The target was a DUF4180 domain-containing protein from Phenylobacterium, possibly just one domain of it: MSRRPTILSGVPVLVLADLPGRGDATDIVGAALEVGARWIALGADRLPGGFLDLSTGVAGEIAQKCVNYGVGLAVLGDLSAAAERLAPLRDWMRESNRGRHVWFLADEAELAVQLASKAEG

The starting binder was an antibody Fv: VH: EVQLVESGGGLVKPGGSLRLSCAASGFTIRQKIMSWVRQTPEKRLEWVATITPKLGLTYFPDSVQGRFTISRDNAKNSLYLQMNSLRAEDTAVYYCARHDYFRGSIPIDSWGQGTTVTVSS VL: DIVMTQTPLSLSVTPGQPASISCKSSQSVLEFSGYNELNWYLQKPGQSPQLLIYLASKRASGVPDRFSGSGSGTDFTLKISRVEAEDVGVYYCLQNKNPRLTFGGGTKVEIK

This is the structural model for those sequences.
């Protein structure tokens, strides 16, 4: 599938409507690297299976690969119900949002605002 | 046509410094993961440095951490390895290496011809 | 770091006979999708390494089908079904699960 990044606050972001390839960490990061994106945005409704259950290792593997290759990861959508049920996910979302590499945000507009304020380097 | 041409190798005494260069053609160096890999006289391959696309995060093994730095000059499309406090065990052929994404992997897909560094009294 | 142990150190093969090379990693290189971040390289005499196999089992462009890779997790094998003179050189496995790349120690393949 041919992909082009969306420019949000001057930052090239690959907004993924569907998971690339097999949907694993390498495919997700590779898609961003291929098109020169600095950030990947995944819809909360399109996450790989097992992502929200941190004990599966899926989320951790994806996030770590993104960080290792210099690509930011944004998960976009409403995860409040899952966060109330799953304390490890809630804690991870809170800690991640304080950083500069992995963000849990409502939508692209919120991502653009966050990029303008925090992605200075 | 992807080409990587290393230069700057030579004979240097222990404790000395040397700067290796790698001129890249056929692609934009800023957009790819770039590494230096060395081959010892015993024919073992050892990774020694990586720089990520765009943001330029850098990674090193413990054996060279604090002594080697990796950088690029995007205007010259060139990669550099600055080697300080050289030791006899740094004697090797040094390869410039490009990683690229294809078909679900980010392998080293291109190697230069190498430049020889000899650290000897 | 993920330690890669490659055996044998050298292999002398009669032309046309099969060859098999083992690579074992100290940690799994498997991604959650079931693919292994394990590559094989050949360095022919006087040349730089060249990619043969990626994702443990997929041949790189131009690599003859007599080369096959297999294995998963921590145990991997490269097989050459019928060794030819042009296959002489040193074979290396490489894990790229993370940016701290590690290579196997190499296997020298010669024709006898």
């Amino acid at each position: 599938m041919s992909r082009r990044p969306t420019i949000l606050s001057g930052v090239p972001v690959l907004v993924l409507a569907d998971l690339p390839g097999r949907g694993d960490a390498t495919d997700i990061v590779g898609a961003a690297l291929e098109v020169g994106a600095r950030w990947i945005a995944l819809g909360a409704d399109r996450l790989p299976g097992g992502f929200l259950d941190l004990s599966t290792g899926v989320a951790g593997e994806i996030a770590q690969k993104c960080v290792n290759y210099g690509v930011g990861l944004a998960v976009l959508g409403d995860l409040s119900a899952a966060a109330e049920r799953l304390a490890p996910l809630r804690d991870w979302m809170r800690e991640s949002n304080r950083g500069r590499h992995v963000w849990f945000l409502a939508d692209e507009a919120e991502l653009a605002v966050q990029l303008a304020s925090k992605a200075e380097g | 046509e992807v080409q990587l041409v290393e230069s700057g190798g030579g004979l240097v005494k222990p404790g000395g410094s040397l700067r290796l260069s790698c001129a890249a053609s056929g692609f934009t160096i800023r957009q790819k993961i770039m590494s230096w890999v060395r081959q010892t006289p015993e024919k073992r391959l050892e990774w020694v440095a990586t720089i990520t696309p765009k943001l330029g995060l850098t990674y090193f093994p413990d054996s060279v951490q604090g002594r080697f730095t990796i950088s690029r000059d995007n205007a010259k499309n060139s990669l550099y390895l600055q080697m300080n406090s050289l030791r006899a065990e740094d004697t090797a052929v040094y390869y410039c290496a490009r990683h690229d994404y294809f078909r679900g992997s980010i392998p080293i897909d291109s190697w230069g011809q190498g430049t020889t560094v000899t650290v000897s009294s | 770091d993920i330690v890669m142990t490659q055996t044998p150190l050298s292999l002398s093969v009669t032309p046309g006979q099969p060859a098999s090379i083992s690579c074992k990693s100290s940690q799994s290189v498997l991604e959650f999708s079931g693919y292994n971040e394990l590559n094989w390289y050949l360095q022919k005499p006087g040349q730089s390494p060249q990619l043969l196999i990626y994702l443990a089992s997929k041949r790189a462009s131009g690599v003859p089908d007599r080369f096959s890779g297999s294995g998963s997790g921590t145990d991997f094998t490269l097989k050459i079904s019928r060794v030819e003179a042009e296959d002489v050189g040193v074979y290396y496995c490489l894990q790229n699960k993370n940016p701290r790349l590690t290579f196997g120690g190499g296997t020298k393949v010669e024709i006898k």

Residues are numbered sequentially along each chain, not by an antibody scheme. Every structure and outcome here was computed, and none was measured in an assay.

The site comprised two helical stretches of the target, around A25 to E34 and V58 to Y69, and their adjoining loops. Light CDR-L1 lay against target D24, T26, E61 and K65, while CDR-L3 reached K65 and N68. Heavy CDR-H3 faced target D27 and G30, and CDR-H2 covered L33, G36 and Y69.

## Variant 1: light E31D

With light E31D, computed binding went down sharply. In CDR-L1, the glutamate had formed a salt bridge with target K65 and hydrogen bonds with T26, despite the nearby acids D24 and E61. The variant had no reliable pose. Aspartate keeps the charge but is a carbon shorter, so reach probably mattered.

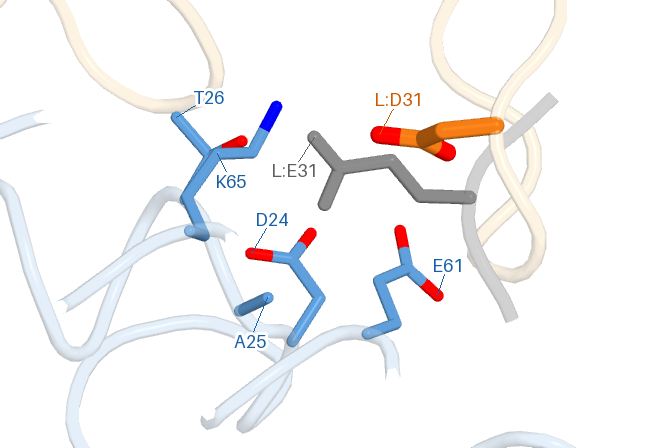
Light E31D, with the old side chain in gray, the new in orange, and target residues including T26, E61 and K65 in blue. Dashes in these pictures mark polar contacts in a single prediction; some don't hold up in repeat predictions, and the text doesn't count them.

## Variant 2: light S33L

Light S33L lowered computed binding. This CDR-L1 serine had hydrogen-bonded to target D24. Leucine puts a larger, nonpolar group beside that acid, a likely mismatch, and the complex could not be placed with confidence.

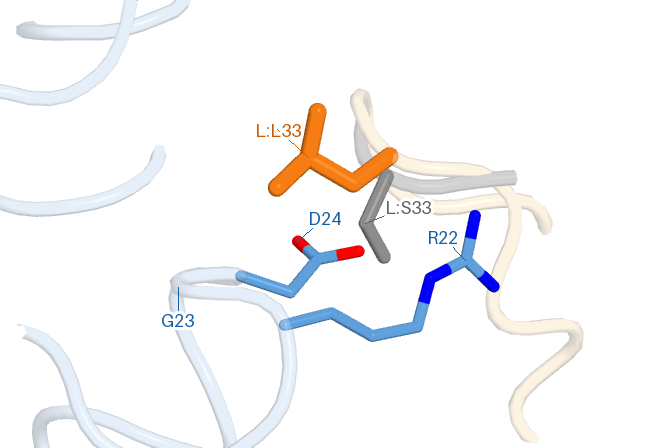
Light S33L beside target R22, G23 and D24.

## Variant 3: light K97L

Computed binding held about level with light K97L, in CDR-L3. Both residues hydrogen-bonded to target K65 through their own backbone, which may explain why the side chain mattered little. Some heavy-chain contacts rearranged, with T52 moving from target Y69 to L33. The starting sequence remained the working design.

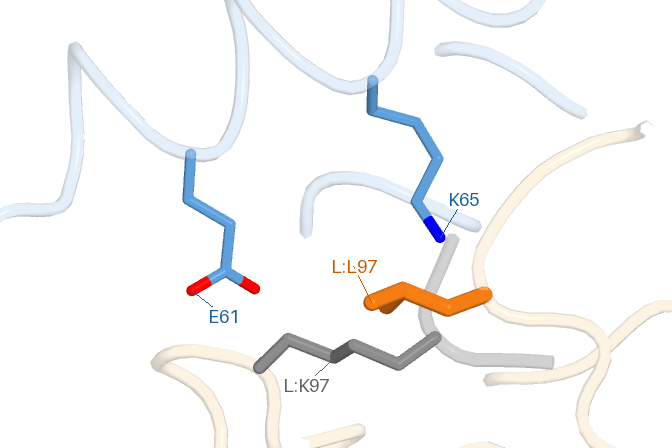
Light K97L near target E61 and K65.

## Variant 4: light S33H

Light S33H sent computed binding down. Histidine could in principle replace the serine's hydrogen bond to target D24, yet no dependable pose emerged. Taken with leucine, this suggested that the position needed a small residue, and that polarity alone was not enough.

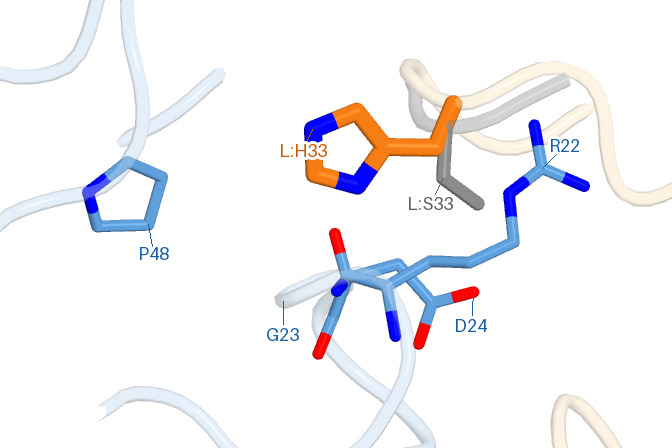
Light S33H with target R22, G23, D24 and P48.

## Variant 5: light F32Q

A steep fall in computed binding followed light F32Q. This CDR-L1 ring had nestled among target G23, D24, A25, P48, V58, E61 and I62, a partly hydrophobic pocket. Flexible, polar glutamine probably could not fill that space as a flat ring did, and the pose became uncertain.

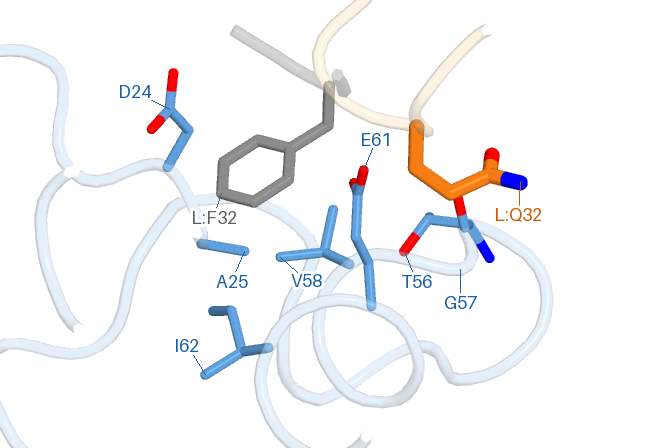
Light F32Q among target A25, V58, E61 and I62.

## Variant 6: heavy Y101T

Heavy Y101T drove computed binding far up and became the working design. The CDR-H3 tyrosine had hydrogen-bonded to target D27 and rested against G30 and E34, whereas threonine only grazed E34.

The contacts did not explain the gain. Heavy T52 moved toward target L33, heavy K54 toward V35 and heavy L55 toward G36, but the same shifts had accompanied light K97L without benefit.

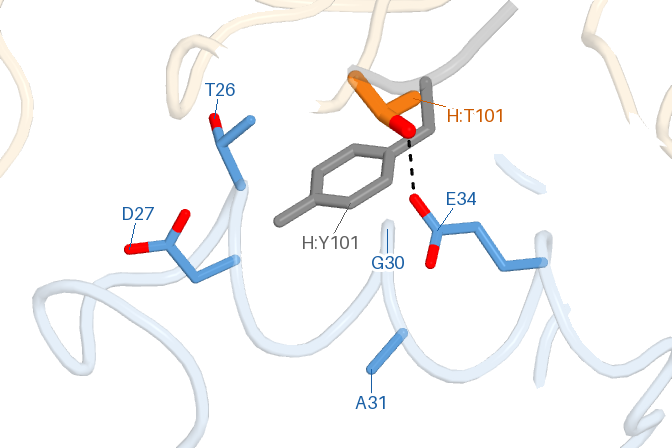
Heavy Y101T facing target D27, G30 and E34.

## Variant 7: heavy K54N

On that background, heavy K54N brought computed binding down a long way. The CDR-H2 lysine had hydrogen-bonded to the backbone of target E34 and leaned on V35. Shorter, neutral asparagine may have been unable to keep those contacts in this arrangement, and no convincing pose was found.

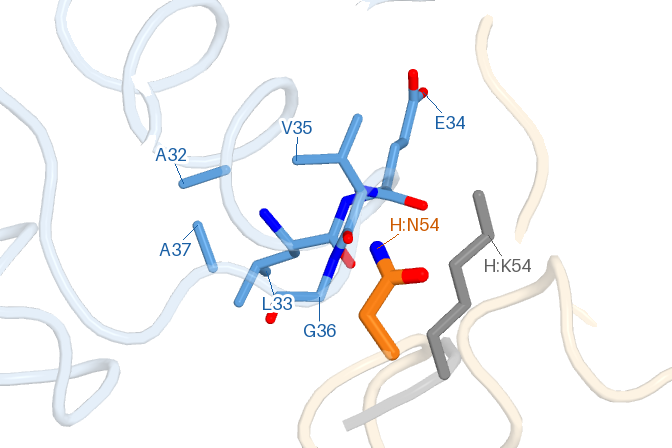
Heavy K54N, laid onto the earlier design's pose, near target E34, V35 and G36.

## Variant 8: heavy P53Q

Computed binding dropped heavily with heavy P53Q. Proline had sat against target L33 and E34, and the variant's placement was unreliable. Glutamine gives up both a compact nonpolar surface and a backbone constraint that may have shaped CDR-H2.

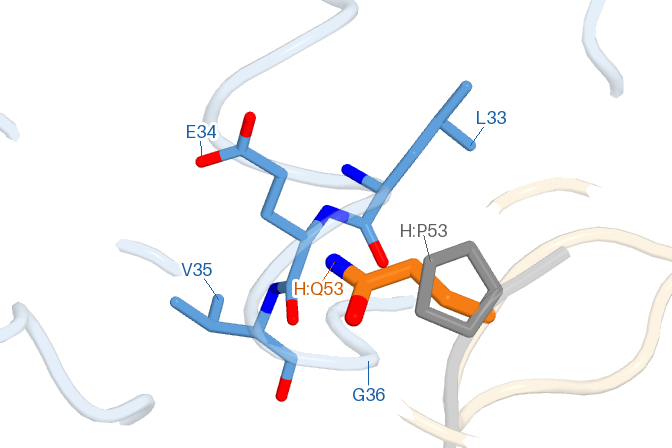
Heavy P53Q, laid onto the earlier design's pose, beside target L33 and E34.

## Variant 9: light E31Y + F32K + K97N

Together, light E31Y + F32K + K97N pushed computed binding far down, leaving no trustworthy pose. Tyrosine could not replace the salt bridge to target K65, and lysine offered a charge to the pocket by V58 and I62. Asparagine could in principle keep the backbone bond to target K65. The first two mutations were the likelier causes, but none was tested alone.

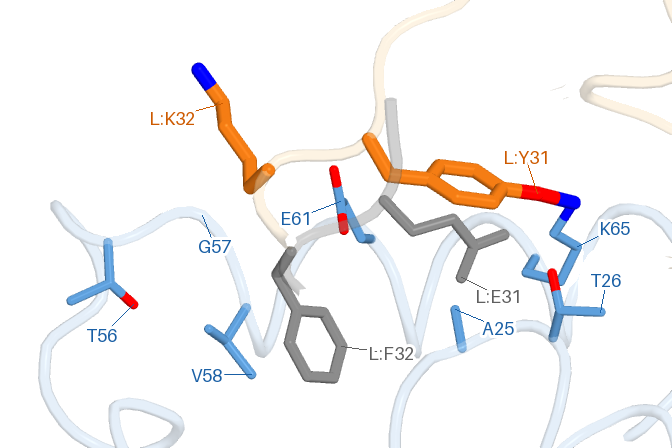
Light F32K and light E31Y with target T26, V58, E61 and K65.

## Variant 10: light F32S

Light F32S cut computed binding severely. The phenylalanine had spanned the pocket from target A25 to I62, with a backbone hydrogen bond to E61. Serine would leave most of that space empty, a plausible reason why the pose was no longer well defined.

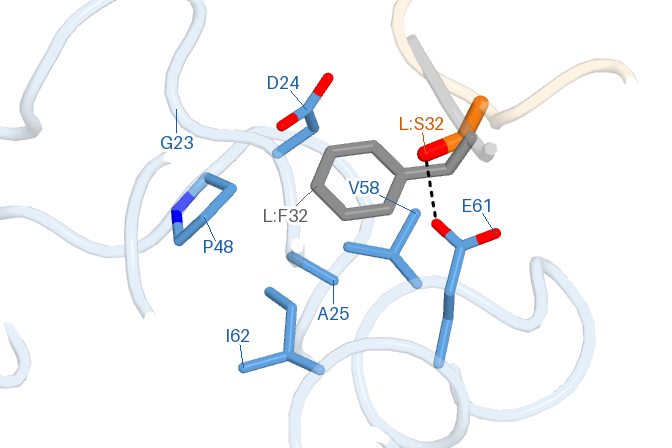
Light F32S among target A25, P48, V58 and I62.

## Variant 11: heavy K54R + heavy Y59A + light N96F

For heavy K54R + heavy Y59A + light N96F, computed binding went down by a wide margin. Arginine kept lysine's contacts with target E34 and V35 and added G36. Alanine, also in CDR-H2, lost the tyrosine's packing and hydrogen bond at target Y69. In CDR-L3, phenylalanine merely brushed target K65, as asparagine had brushed Y69.

Light E37 gained a salt bridge to target K65, while light F32 lost its backbone bond to E61. Removing heavy Y59 looked the most costly change, though that was not isolated.

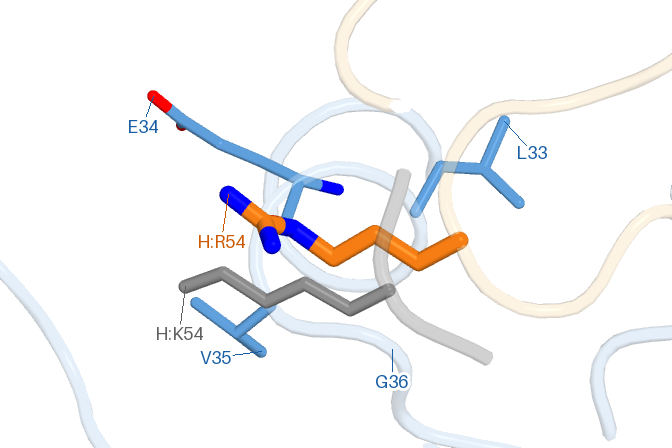
Heavy K54R near target E34, V35 and G36.

## Variant 12: heavy K54N + heavy T101Y + light F32Y

Computed binding went up with heavy K54N + heavy T101Y + light F32Y, and all three were carried into the working design. Light Y32 kept most of the pocket contacts and added hydrogen bonds to the backbone of target G23 and A25, as suits a ring tipped with a hydroxyl. Restored heavy Y101 bonded to target D27 again.

The pose shifted, and heavy N54 bonded to the backbone of target A37 and lay against R38, away from lysine's old partners. Two of these mutations ran against earlier single results, so their effects apparently depended on context. No one mutation could be given the credit.

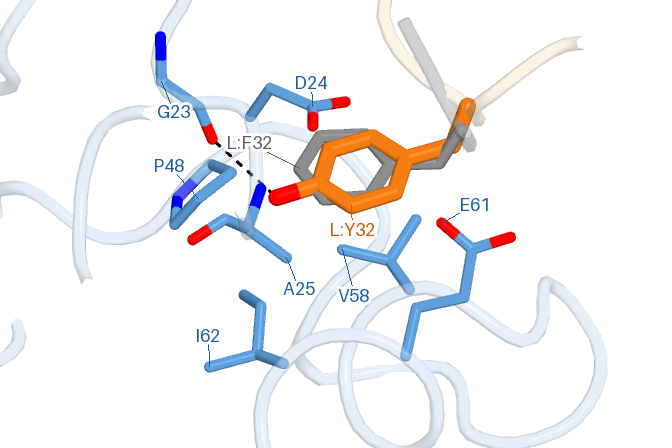
Light F32Y among target G23, A25, V58 and I62.

## Variant 13: light Y35R

Light Y35R took computed binding down. This CDR-L1 tyrosine had lain across target R22, D24 and D27, hydrogen-bonding to D27 and the R22 backbone. Arginine made salt bridges with both acids, but brought its charge close to target R22, and light Y32 lost contact with G23. Those costs may have outweighed the new ion pairs.

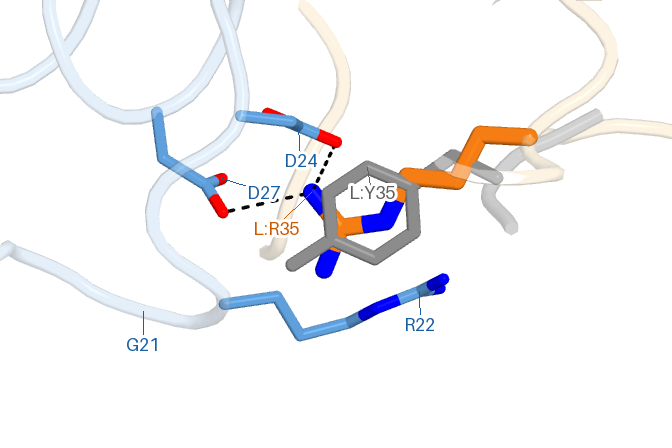
Light Y35R with target R22, D24 and D27.

## Variant 14: light Y32D

After light Y32D, computed binding plunged and no credible pose remained. Aspartate removed the ring that had met target V58 and I62 and the hydroxyl suited to the G23 and A25 backbone. Its charge was probably also unwelcome between target D24 and E61.

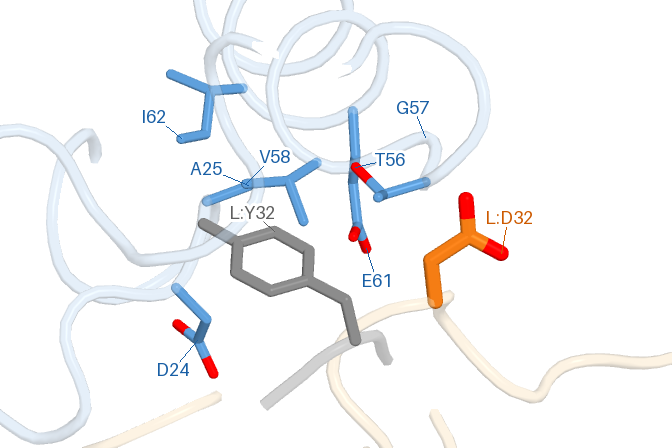
Light Y32D among target D24, V58, E61 and I62.

## Variant 15: heavy R30G

Heavy R30G raised computed binding and joined the working design. Neither residue at this CDR-H1 position touched the target consistently, so contacts offered no explanation. An indirect effect of loop flexibility or reduced positive charge was possible.

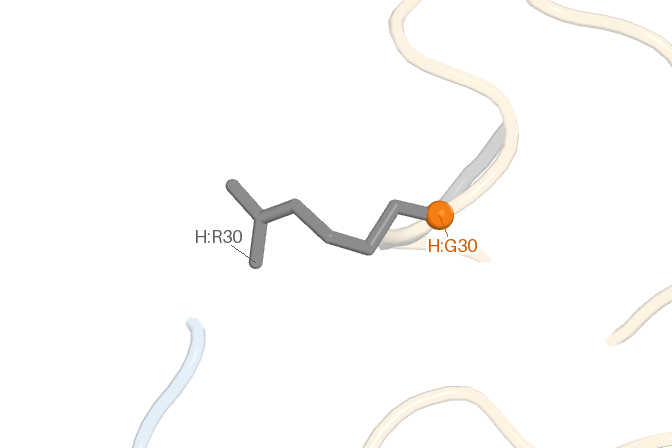
Heavy R30G, with no target residue close enough to be drawn.

## Variant 16: heavy L55K + heavy G104R + light Y32D

The combination heavy L55K + heavy G104R + light Y32D sent computed binding steeply down, with no settled pose. Heavy L55 had rested on target G70, and heavy G104 had bonded through its backbone to D27; both became long, charged residues. Light Y32D, which removed the pocket's ring, had already caused a large predicted loss alone, so little could be concluded about the other two.

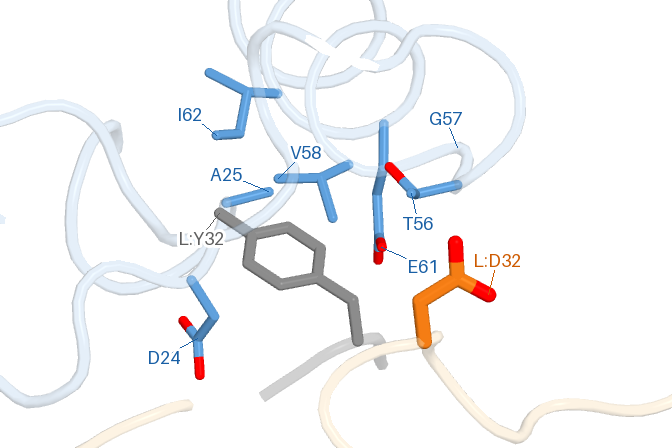
Light Y32D near target D24, A25, V58 and E61.

## What the predictions favor

The best design was variant 15, which differed from the start by heavy R30G + heavy K54N + light F32Y. Its computed binding was far higher, and its interface was predicted with confidence.

Its sequence was: VH: EVQLVESGGGLVKPGGSLRLSCAASGFTIGQKIMSWVRQTPEKRLEWVATITPNLGLTYFPDSVQGRFTISRDNAKNSLYLQMNSLRAEDTAVYYCARHDYFRGSIPIDSWGQGTTVTVSS VL: DIVMTQTPLSLSVTPGQPASISCKSSQSVLEYSGYNELNWYLQKPGQSPQLLIYLASKRASGVPDRFSGSGSGTDFTLKISRVEAEDVGVYYCLQNKNPRLTFGGGTKVEIK

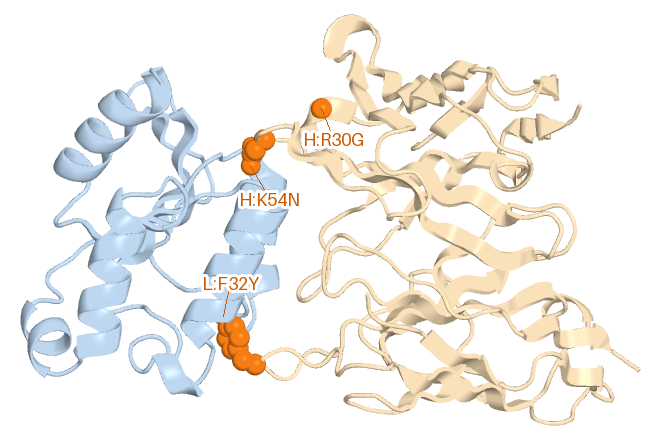
The whole final complex, with the target in pale blue, the binder in pale orange and side chains differing from the start as orange spheres.

The predictions favored an interface anchored by CDR-L1. Light 32 needed an aromatic ring in the pocket by target A25, V58 and I62, with tyrosine also bonding to the backbone at its edge. Light 31 favored glutamate, long enough to reach target K65 and T26. Light 33 favored a small serine beside target D24, and light 35 favored tyrosine over arginine next to target R22. Light 97 bonded through its backbone and tolerated leucine.

On the heavy chain, the predictions supported keeping P53 against target L33 and, less certainly, Y59 by N68 and Y69. Heavy 54 and 101 depended on context, with asparagine and tyrosine favored in the company of light Y32. Glycine at heavy 30 helped without a steady contact.

The changes to avoid, on these predictions, were removing the ring at light 32, shortening the acid at light 31, enlarging light 33, and placing a positive charge beside target R22, even for the sake of new salt bridges.